The surface that this nanobody covered on very short patch repair endonuclease, a DNA repair enzyme from Pseudomonadota, was mostly helical, bordered by loops and short strands. It offered charged side chains, nonpolar patches and exposed backbone. Every structure and binding outcome described here was computed, not measured.

The target's sequence: MADIVDRATRSRMMAGIRGKDTKPEKLVRKLLHAKGYRFRFRHRSLSFRPDLVLAKHNLVVFVHGCFWHRHGGCRYATTPASRREQWLEKFARNVERDSRQIAEARRLGWRVLVIWECGVRHHADRLEELVELIEGGQTSMEWPSKPPRGALPPERCDRQHPLRLARCRR

The starting nanobody: QLQLVESGGGLVQAGGSLRLSCTASGSYYNMGWFRQGPGKEREFVAYIFLGGGDTYYADSVKGRFTISRDNAKNTLYLQMNSLKSEDTAVYYCAARPAGFPLEFVWGKGTRVTVSS

Predicted starting complex, target first:
Amino acid sequence: MADIVDRATRSRMMAGIRGKDTKPEKLVRKLLHAKGYRFRFRHRSLSFRPDLVLAKHNLVVFVHGCFWHRHGGCRYATTPASRREQWLEKFARNVERDSRQIAEARRLGWRVLVIWECGVRHHADRLEELVELIEGGQTSMEWPSKPPRGALPPERCDRQHPLRLARCRR
Amino acid sequence: QLQLVESGGGLVQAGGSLRLSCTASGSYYNMGWFRQGPGKEREFVAYIFLGGGDTYYADSVKGRFTISRDNAKNTLYLQMNSLKSEDTAVYYCAARPAGFPLEFVWGKGTRVTVSS
């Protein structure tokens, strides 16, 4: 059965790997696909490309790396010592863009869910909570609801996914 | 429940100074100042990252503007020196509240008019 269905499936897999894919985005996509959710990577009503759009749930999903998107109170939201001003510029641009995109989505009536990388990587045992958020009635949500605290990385590095150097520091 | 109240705007001559204040009621992680000039999009001015106290400024205001915070009063300041006519704008305080939503909470804005 080598037909268009096989190519469409392969095309979706490759698009998920190449486009706006980050390691945490890919993990979230795999989870949601396994749970039977359908999603897109854009919607005509939005001026930007969110990480996921679940149209049936009126939901826009952002998958945020904690370092880049400055997860408040999170130990993974470090600031490098070298070239510090250049990093702070990038962080400020990201935070402003995130706020603007979330505001646009909410103004247009979308539900918004922000998924933090720390939860995806270190709280896989709690991923069922994402299903509860998607199926619930809340309109503005983040997961996990509290950032991780601790002196040590909680889990081993995931060797299946190429990683940012900061994620697997020794 | 984060609310932001701005003050300190007004009319000032070019070369003059003005200090804006923004008092926050609630917890937040990051705060900053933005501005919107006539017919322009809202633009970034200055930002302060809580936790480390790092500050960052738009190129157009570096060396002239200083962002600071009084933790005891939960108040953010923007000291504006050497004002130019192109600094004329409505200035907005913005903050990312602790918890959700991650959208900035915005003040109503305070108008700064720089006359030359």

Each step altered the incumbent, meaning the best binder so far. The first combined R96→N and F104→Y. Binder R96 had hydrogen-bonded to the backbone of target H69 and R70 and touched V95, while binder F104 lay against target V95 and S99, its backbone bonding to S99. The variant was predicted to bind less tightly than the start. It could not be placed reliably, and neither change could be blamed alone.

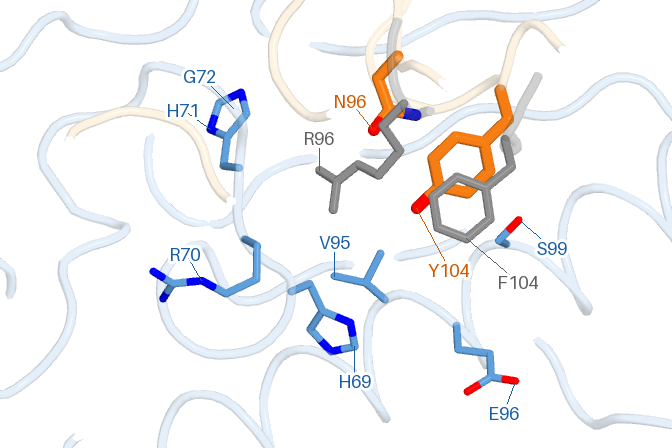
R96→N and F104→Y, with old side chains in gray, new ones in orange, and target residues including H69, R70, V95 and S99 in blue. Only one of the repeated predictions is pictured each time, with dashes for its possible hydrogen bonds; the description keeps to bonds found in a majority of the models.

The next step, F104→S, removed the ring that rested on target V95 and S99. It was predicted to leave a far poorer binder. No dependable pose emerged, but serine was probably too small to cover that stretch of helix.

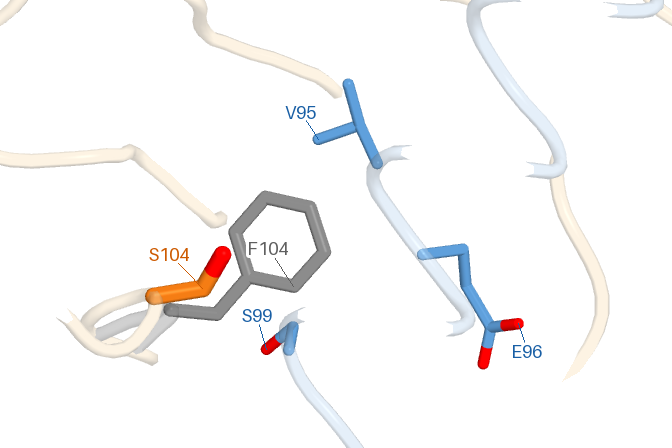
F104→S beside target V95, E96 and S99.

N30→H replaced an asparagine that only grazed target R70. This binder showed a modelled gain in affinity and became the incumbent. In a shifted pose, the histidine leaned on R70 and hydrogen-bonded to its backbone. A ring offering both a flat face and polar nitrogens plausibly suited this loop.

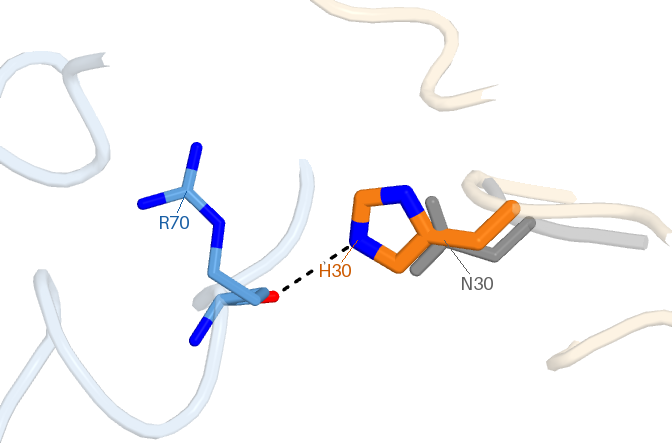
N30→H beside target R70.

P101→N exchanged a proline that sat against target R106. The predicted effect on binding was detrimental. The pose moved, and the asparagine merely brushed target E142, apparently gaining little in return for the proline's contact.

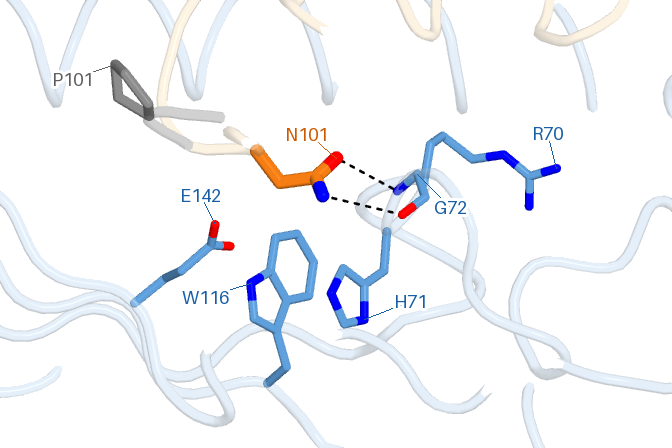
P101→N near target H71, G72, W116 and E142, with the old binder laid onto the new pose.

F104→S was then tried with H30 in place, where the phenylalanine covered target V95, E96 and S99. The variant was expected to bind far less tightly than the incumbent. Its placement was uncertain, leaving lost nonpolar contact as a likely but unconfirmed cause.

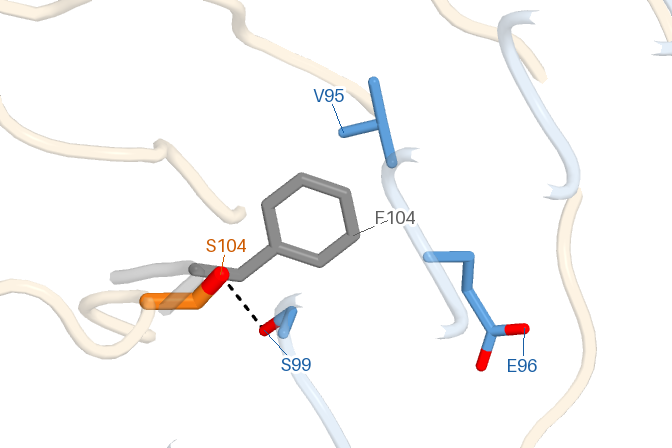
F104→S with target V95, E96 and S99.

F104→T put a small, branched side chain in place of the same ring. The prediction was a much poorer binder. Threonine hydrogen-bonded to target S99 without covering the helix. As the pose shifted, binder Y29 and L102 gained hydrogen bonds to target E142 and S140 respectively, while binder E103 left target A103. The added polar bonds seemed a poor substitute for the ring.

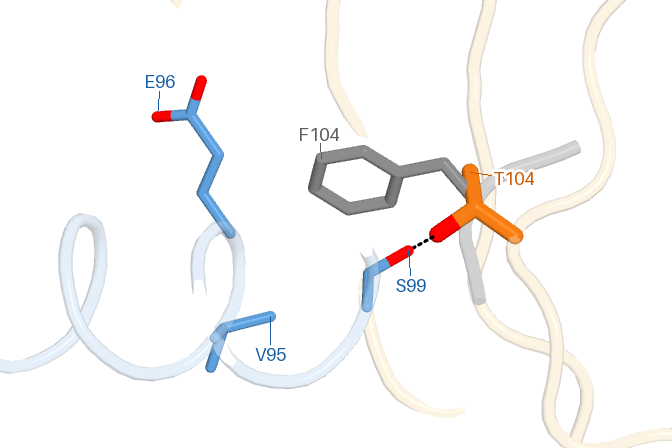
F104→T beside target V95, E96 and S99.

The following step paired T55→I with P101→N. The threonine had skimmed target L88, and the proline had rested on target R106. The pair brought a computed gain in affinity, and both were carried forward. In a shifted pose, N101 nestled against target H71 and W116, hydrogen-bonded to the backbone of G72, and bonded through its own backbone to E142. Binder F44 reached target A92, and binder Y56 left target E85. Since P101→N alone had fared worse, its value evidently depended on context. I55 still only skimmed L88, so the contacts did not explain its role.

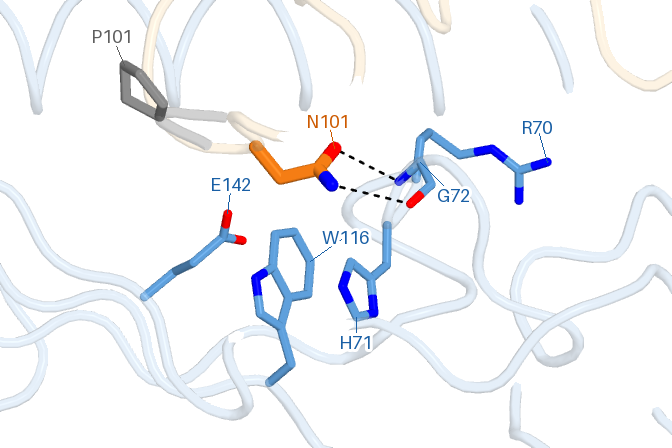
P101→N among target H71, G72, W116 and E142, with the old binder laid onto the new pose.

On this incumbent, F104→S again took the ring from target V95, E96 and S99. The modelled effect was strongly detrimental. Serine made a hydrogen bond to S99, but binder N101 lost its hold on target H71, G72 and W116, suggesting that the ring also steadied its own loop.

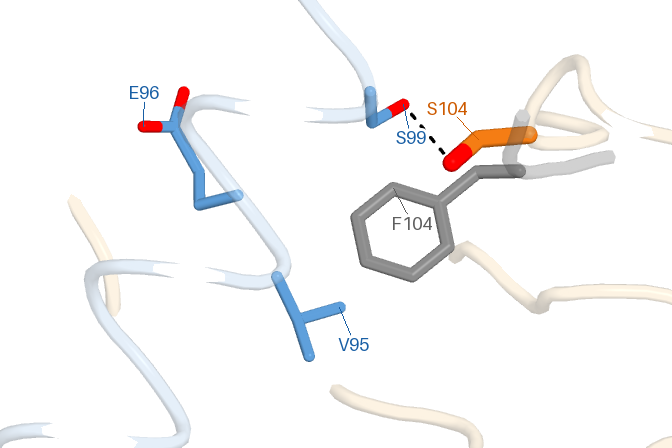
F104→S near target V95, E96 and S99.

D54→E came together with F104→T. The aspartate had formed a salt bridge with target R84 and touched L88, while the phenylalanine occupied its helical patch. The variant was predicted to bind far less tightly and had no trustworthy pose. F104→T had been costly by itself, so little could be learned about the longer acid.

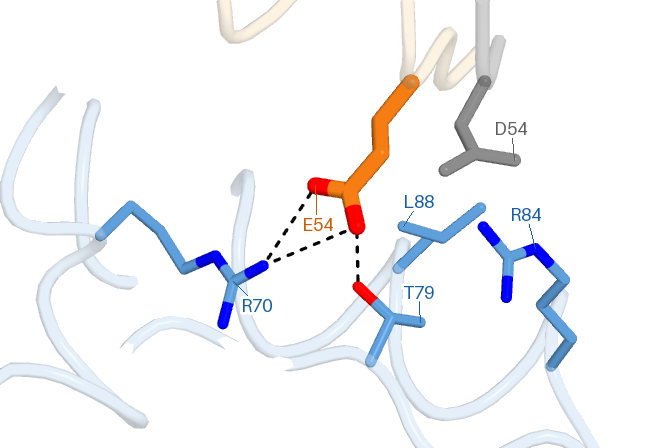
D54→E with target R70, T79, R84 and L88.

L50→T changed a leucine that made no lasting contact with the target. It was predicted to give a better binder and was kept alongside H30, I55 and N101. The threonine met target A151, and binder E103 gained contact with target S99. The shorter side chain may have let the surfaces settle together.

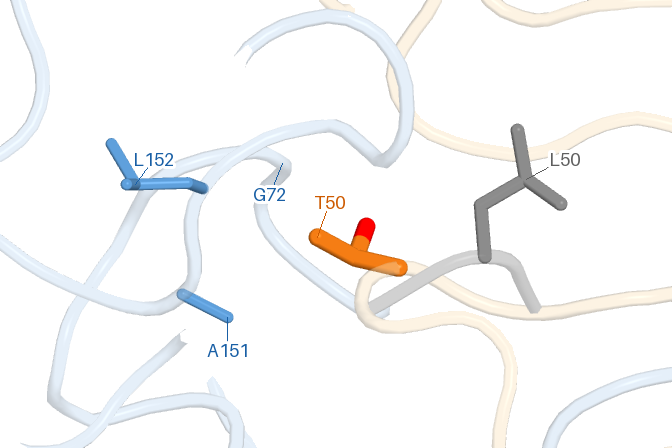
L50→T near target G72, A151 and L152.

F100→Y and N101→A were made together. Binder F100 had lain against target S140, and binder N101 had engaged target H71, G72, W116 and E142. The variant showed a large loss of predicted affinity. Both new residues only grazed S140, and binder F44 lost contact with target E96. Alanine's inability to form side-chain hydrogen bonds was a plausible cause, though the tyrosine could also have contributed.

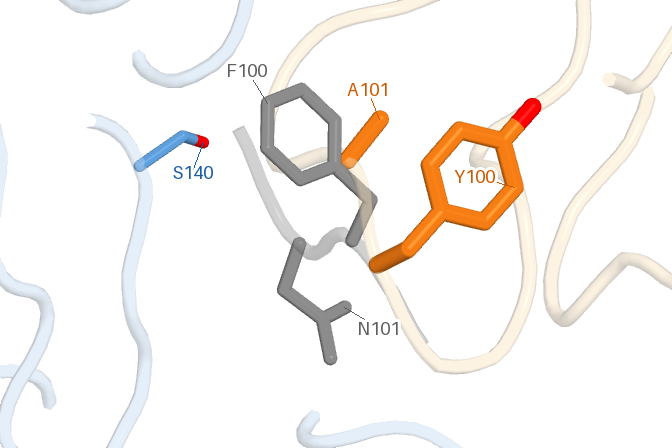
F100→Y and N101→A near target S140, with the old binder laid onto the new pose.

G51→D added an acid where glycine had no stable contact with the target. Its computed effect on binding was unfavorable. The aspartate found no steady partner either, so the contacts offered no explanation.

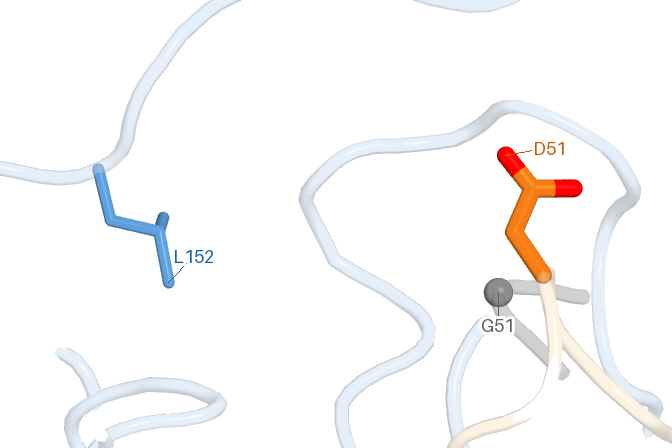
G51→D near target L152.

Y29→Q replaced a ring lying across target G72, G73 and P153. The variant was predicted to bind about as tightly as the incumbent, which stayed in place. Glutamine only brushed target R70 and G72. Binder H30 lost its hydrogen bond to R70, and binder F49 and D54 lost packing against target R70 and T79 respectively. Closer engagement of target E142 by binder N101 may have offset these losses.

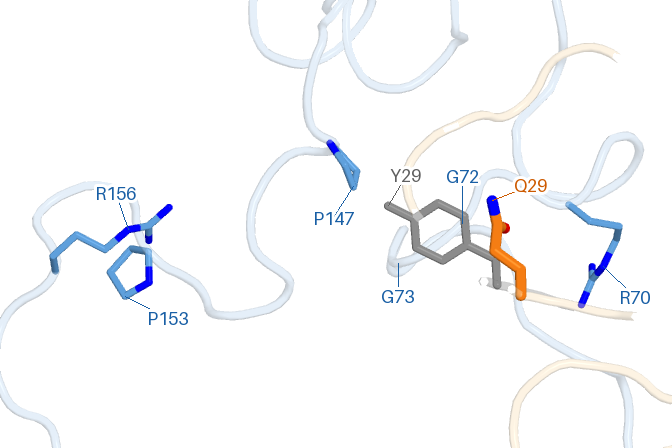
Y29→Q with target residues including R70, G72, G73 and P153.

F104→N put an amide where the ring met target V95, E96 and S99. It was expected to leave a far poorer binder. Of those three, asparagine touched only S99. The pose shifted, binder R96 lost its bonds to the target backbone, binder L102 left target M141, and binder D59 approached the like-charged target E85. Again, the ring seemed to support contacts beyond its own.

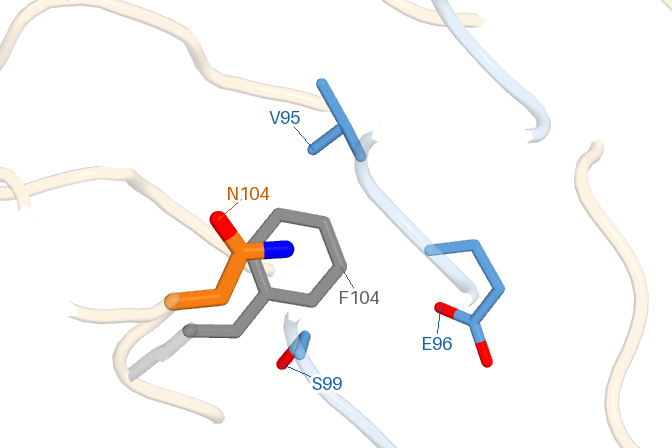
F104→N beside target V95, E96 and S99.

G51→I tried a nonpolar side chain at the glycine that lacked a steady target partner. This binder showed a modelled loss of affinity. Isoleucine made no lasting contact, and binder E103 lost its hydrogen bond to the backbone of target A103. With both an acid and a hydrocarbon disfavored, glycine's small size or backbone freedom may have mattered.

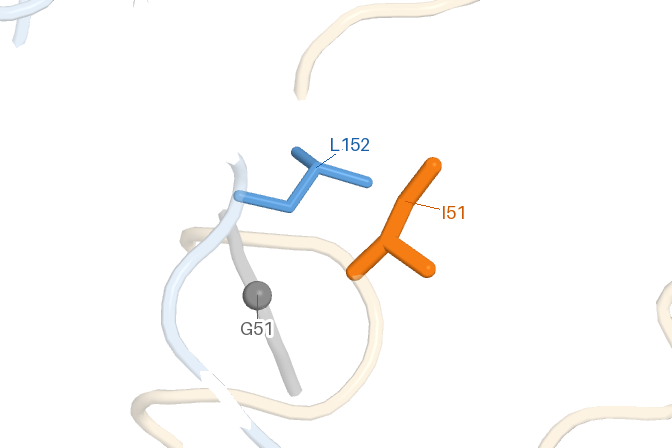
G51→I near target L152.

Y29→R swapped the ring on target G72, G73 and P153 for a long, positive side chain. The predicted effect was severely detrimental. Arginine kept only G72, and the pose moved. Binder L102 gained target W116, but binder H30 lost its bond to target R70, and binder N101 parted from target H71 and G72. Because glutamine had been tolerated, arginine's charge or length was a likelier cause than the missing ring.

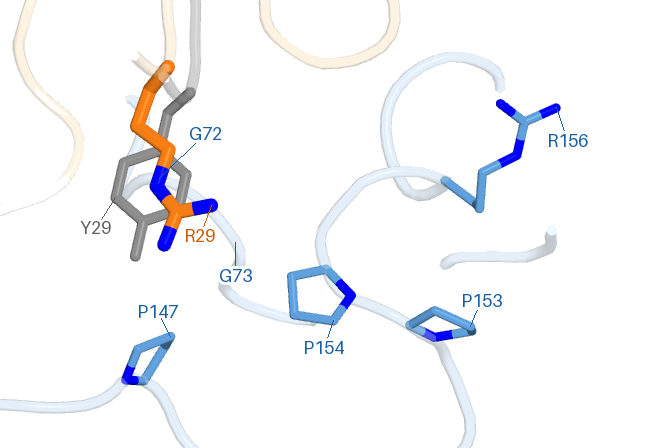
Y29→R with target residues including G72, G73, P153 and R156.

I55→W enlarged a residue in only glancing contact with target L88. The variant was computed to bind less tightly. Tryptophan engaged L88 no better, while binder L102 lost target I102 and binder E103 lost target A103. The bulk may have disturbed the fit indirectly.

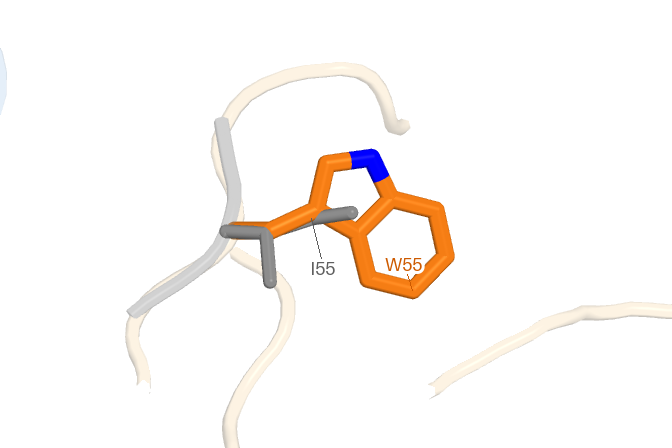
I55→W, with no target residue close enough to be drawn.

Y29→S was combined with R96→E. The tyrosine had covered target G72, G73 and P153, and the arginine had bonded to the backbone of target H69 and R70. The pair was predicted to make a far poorer binder, and no reliable pose was found. Glutamate's side chain cannot donate hydrogen bonds as arginine's does, which may have mattered, but neither change was tested alone.

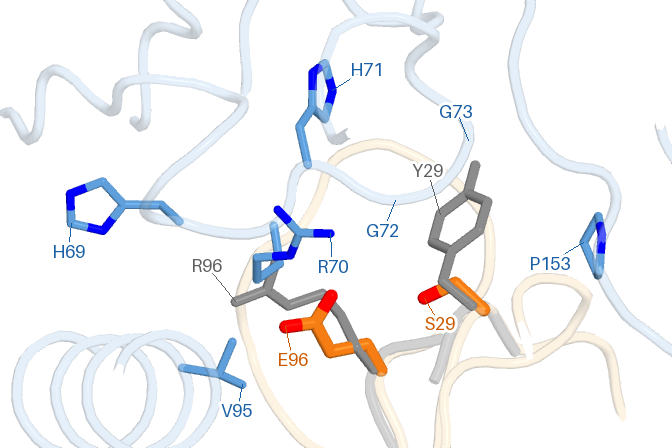
Y29→S and R96→E near target H69, R70, G72, G73 and P153, with the variant laid onto the earlier design's pose.

The best design overall carried N30→H, L50→T, T55→I and P101→N. It was predicted to bind far better than the start, with a confidently modelled interface.

Its sequence: QLQLVESGGGLVQAGGSLRLSCTASGSYYHMGWFRQGPGKEREFVAYIFTGGGDIYYADSVKGRFTISRDNAKNTLYLQMNSLKSEDTAVYYCAARPAGFNLEFVWGKGTRVTVSS

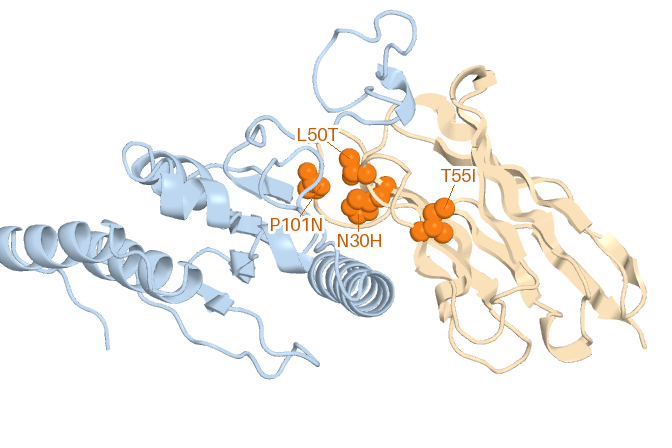
The whole final complex, with the target in pale blue, the binder in pale orange and the side chains that differ from the start as orange spheres.

The predictions most clearly favored phenylalanine at binder position 104, covering target V95, E96 and S99. At the target loop from H69 to G72, they favored side chains able to hydrogen-bond to backbone: binder H30, R96 and N101, the last beneficial only in company with I55. They also preferred a compact threonine at binder position 50 and glycine at 51.

Around these, the favored design set binder F49 and Y56 against target L88 and A92, and binder L102 against target I102, V114 and M141. Binder D54, K62 and E103 formed salt bridges with target R84, E85 and R106 respectively, although none of these supporting positions was varied alone. The predictions argued against small polar residues at binder position 104, arginine at 29, tryptophan at 55, and aspartate or isoleucine at 51, and every paired change that removed R96 or N101 also fared worse.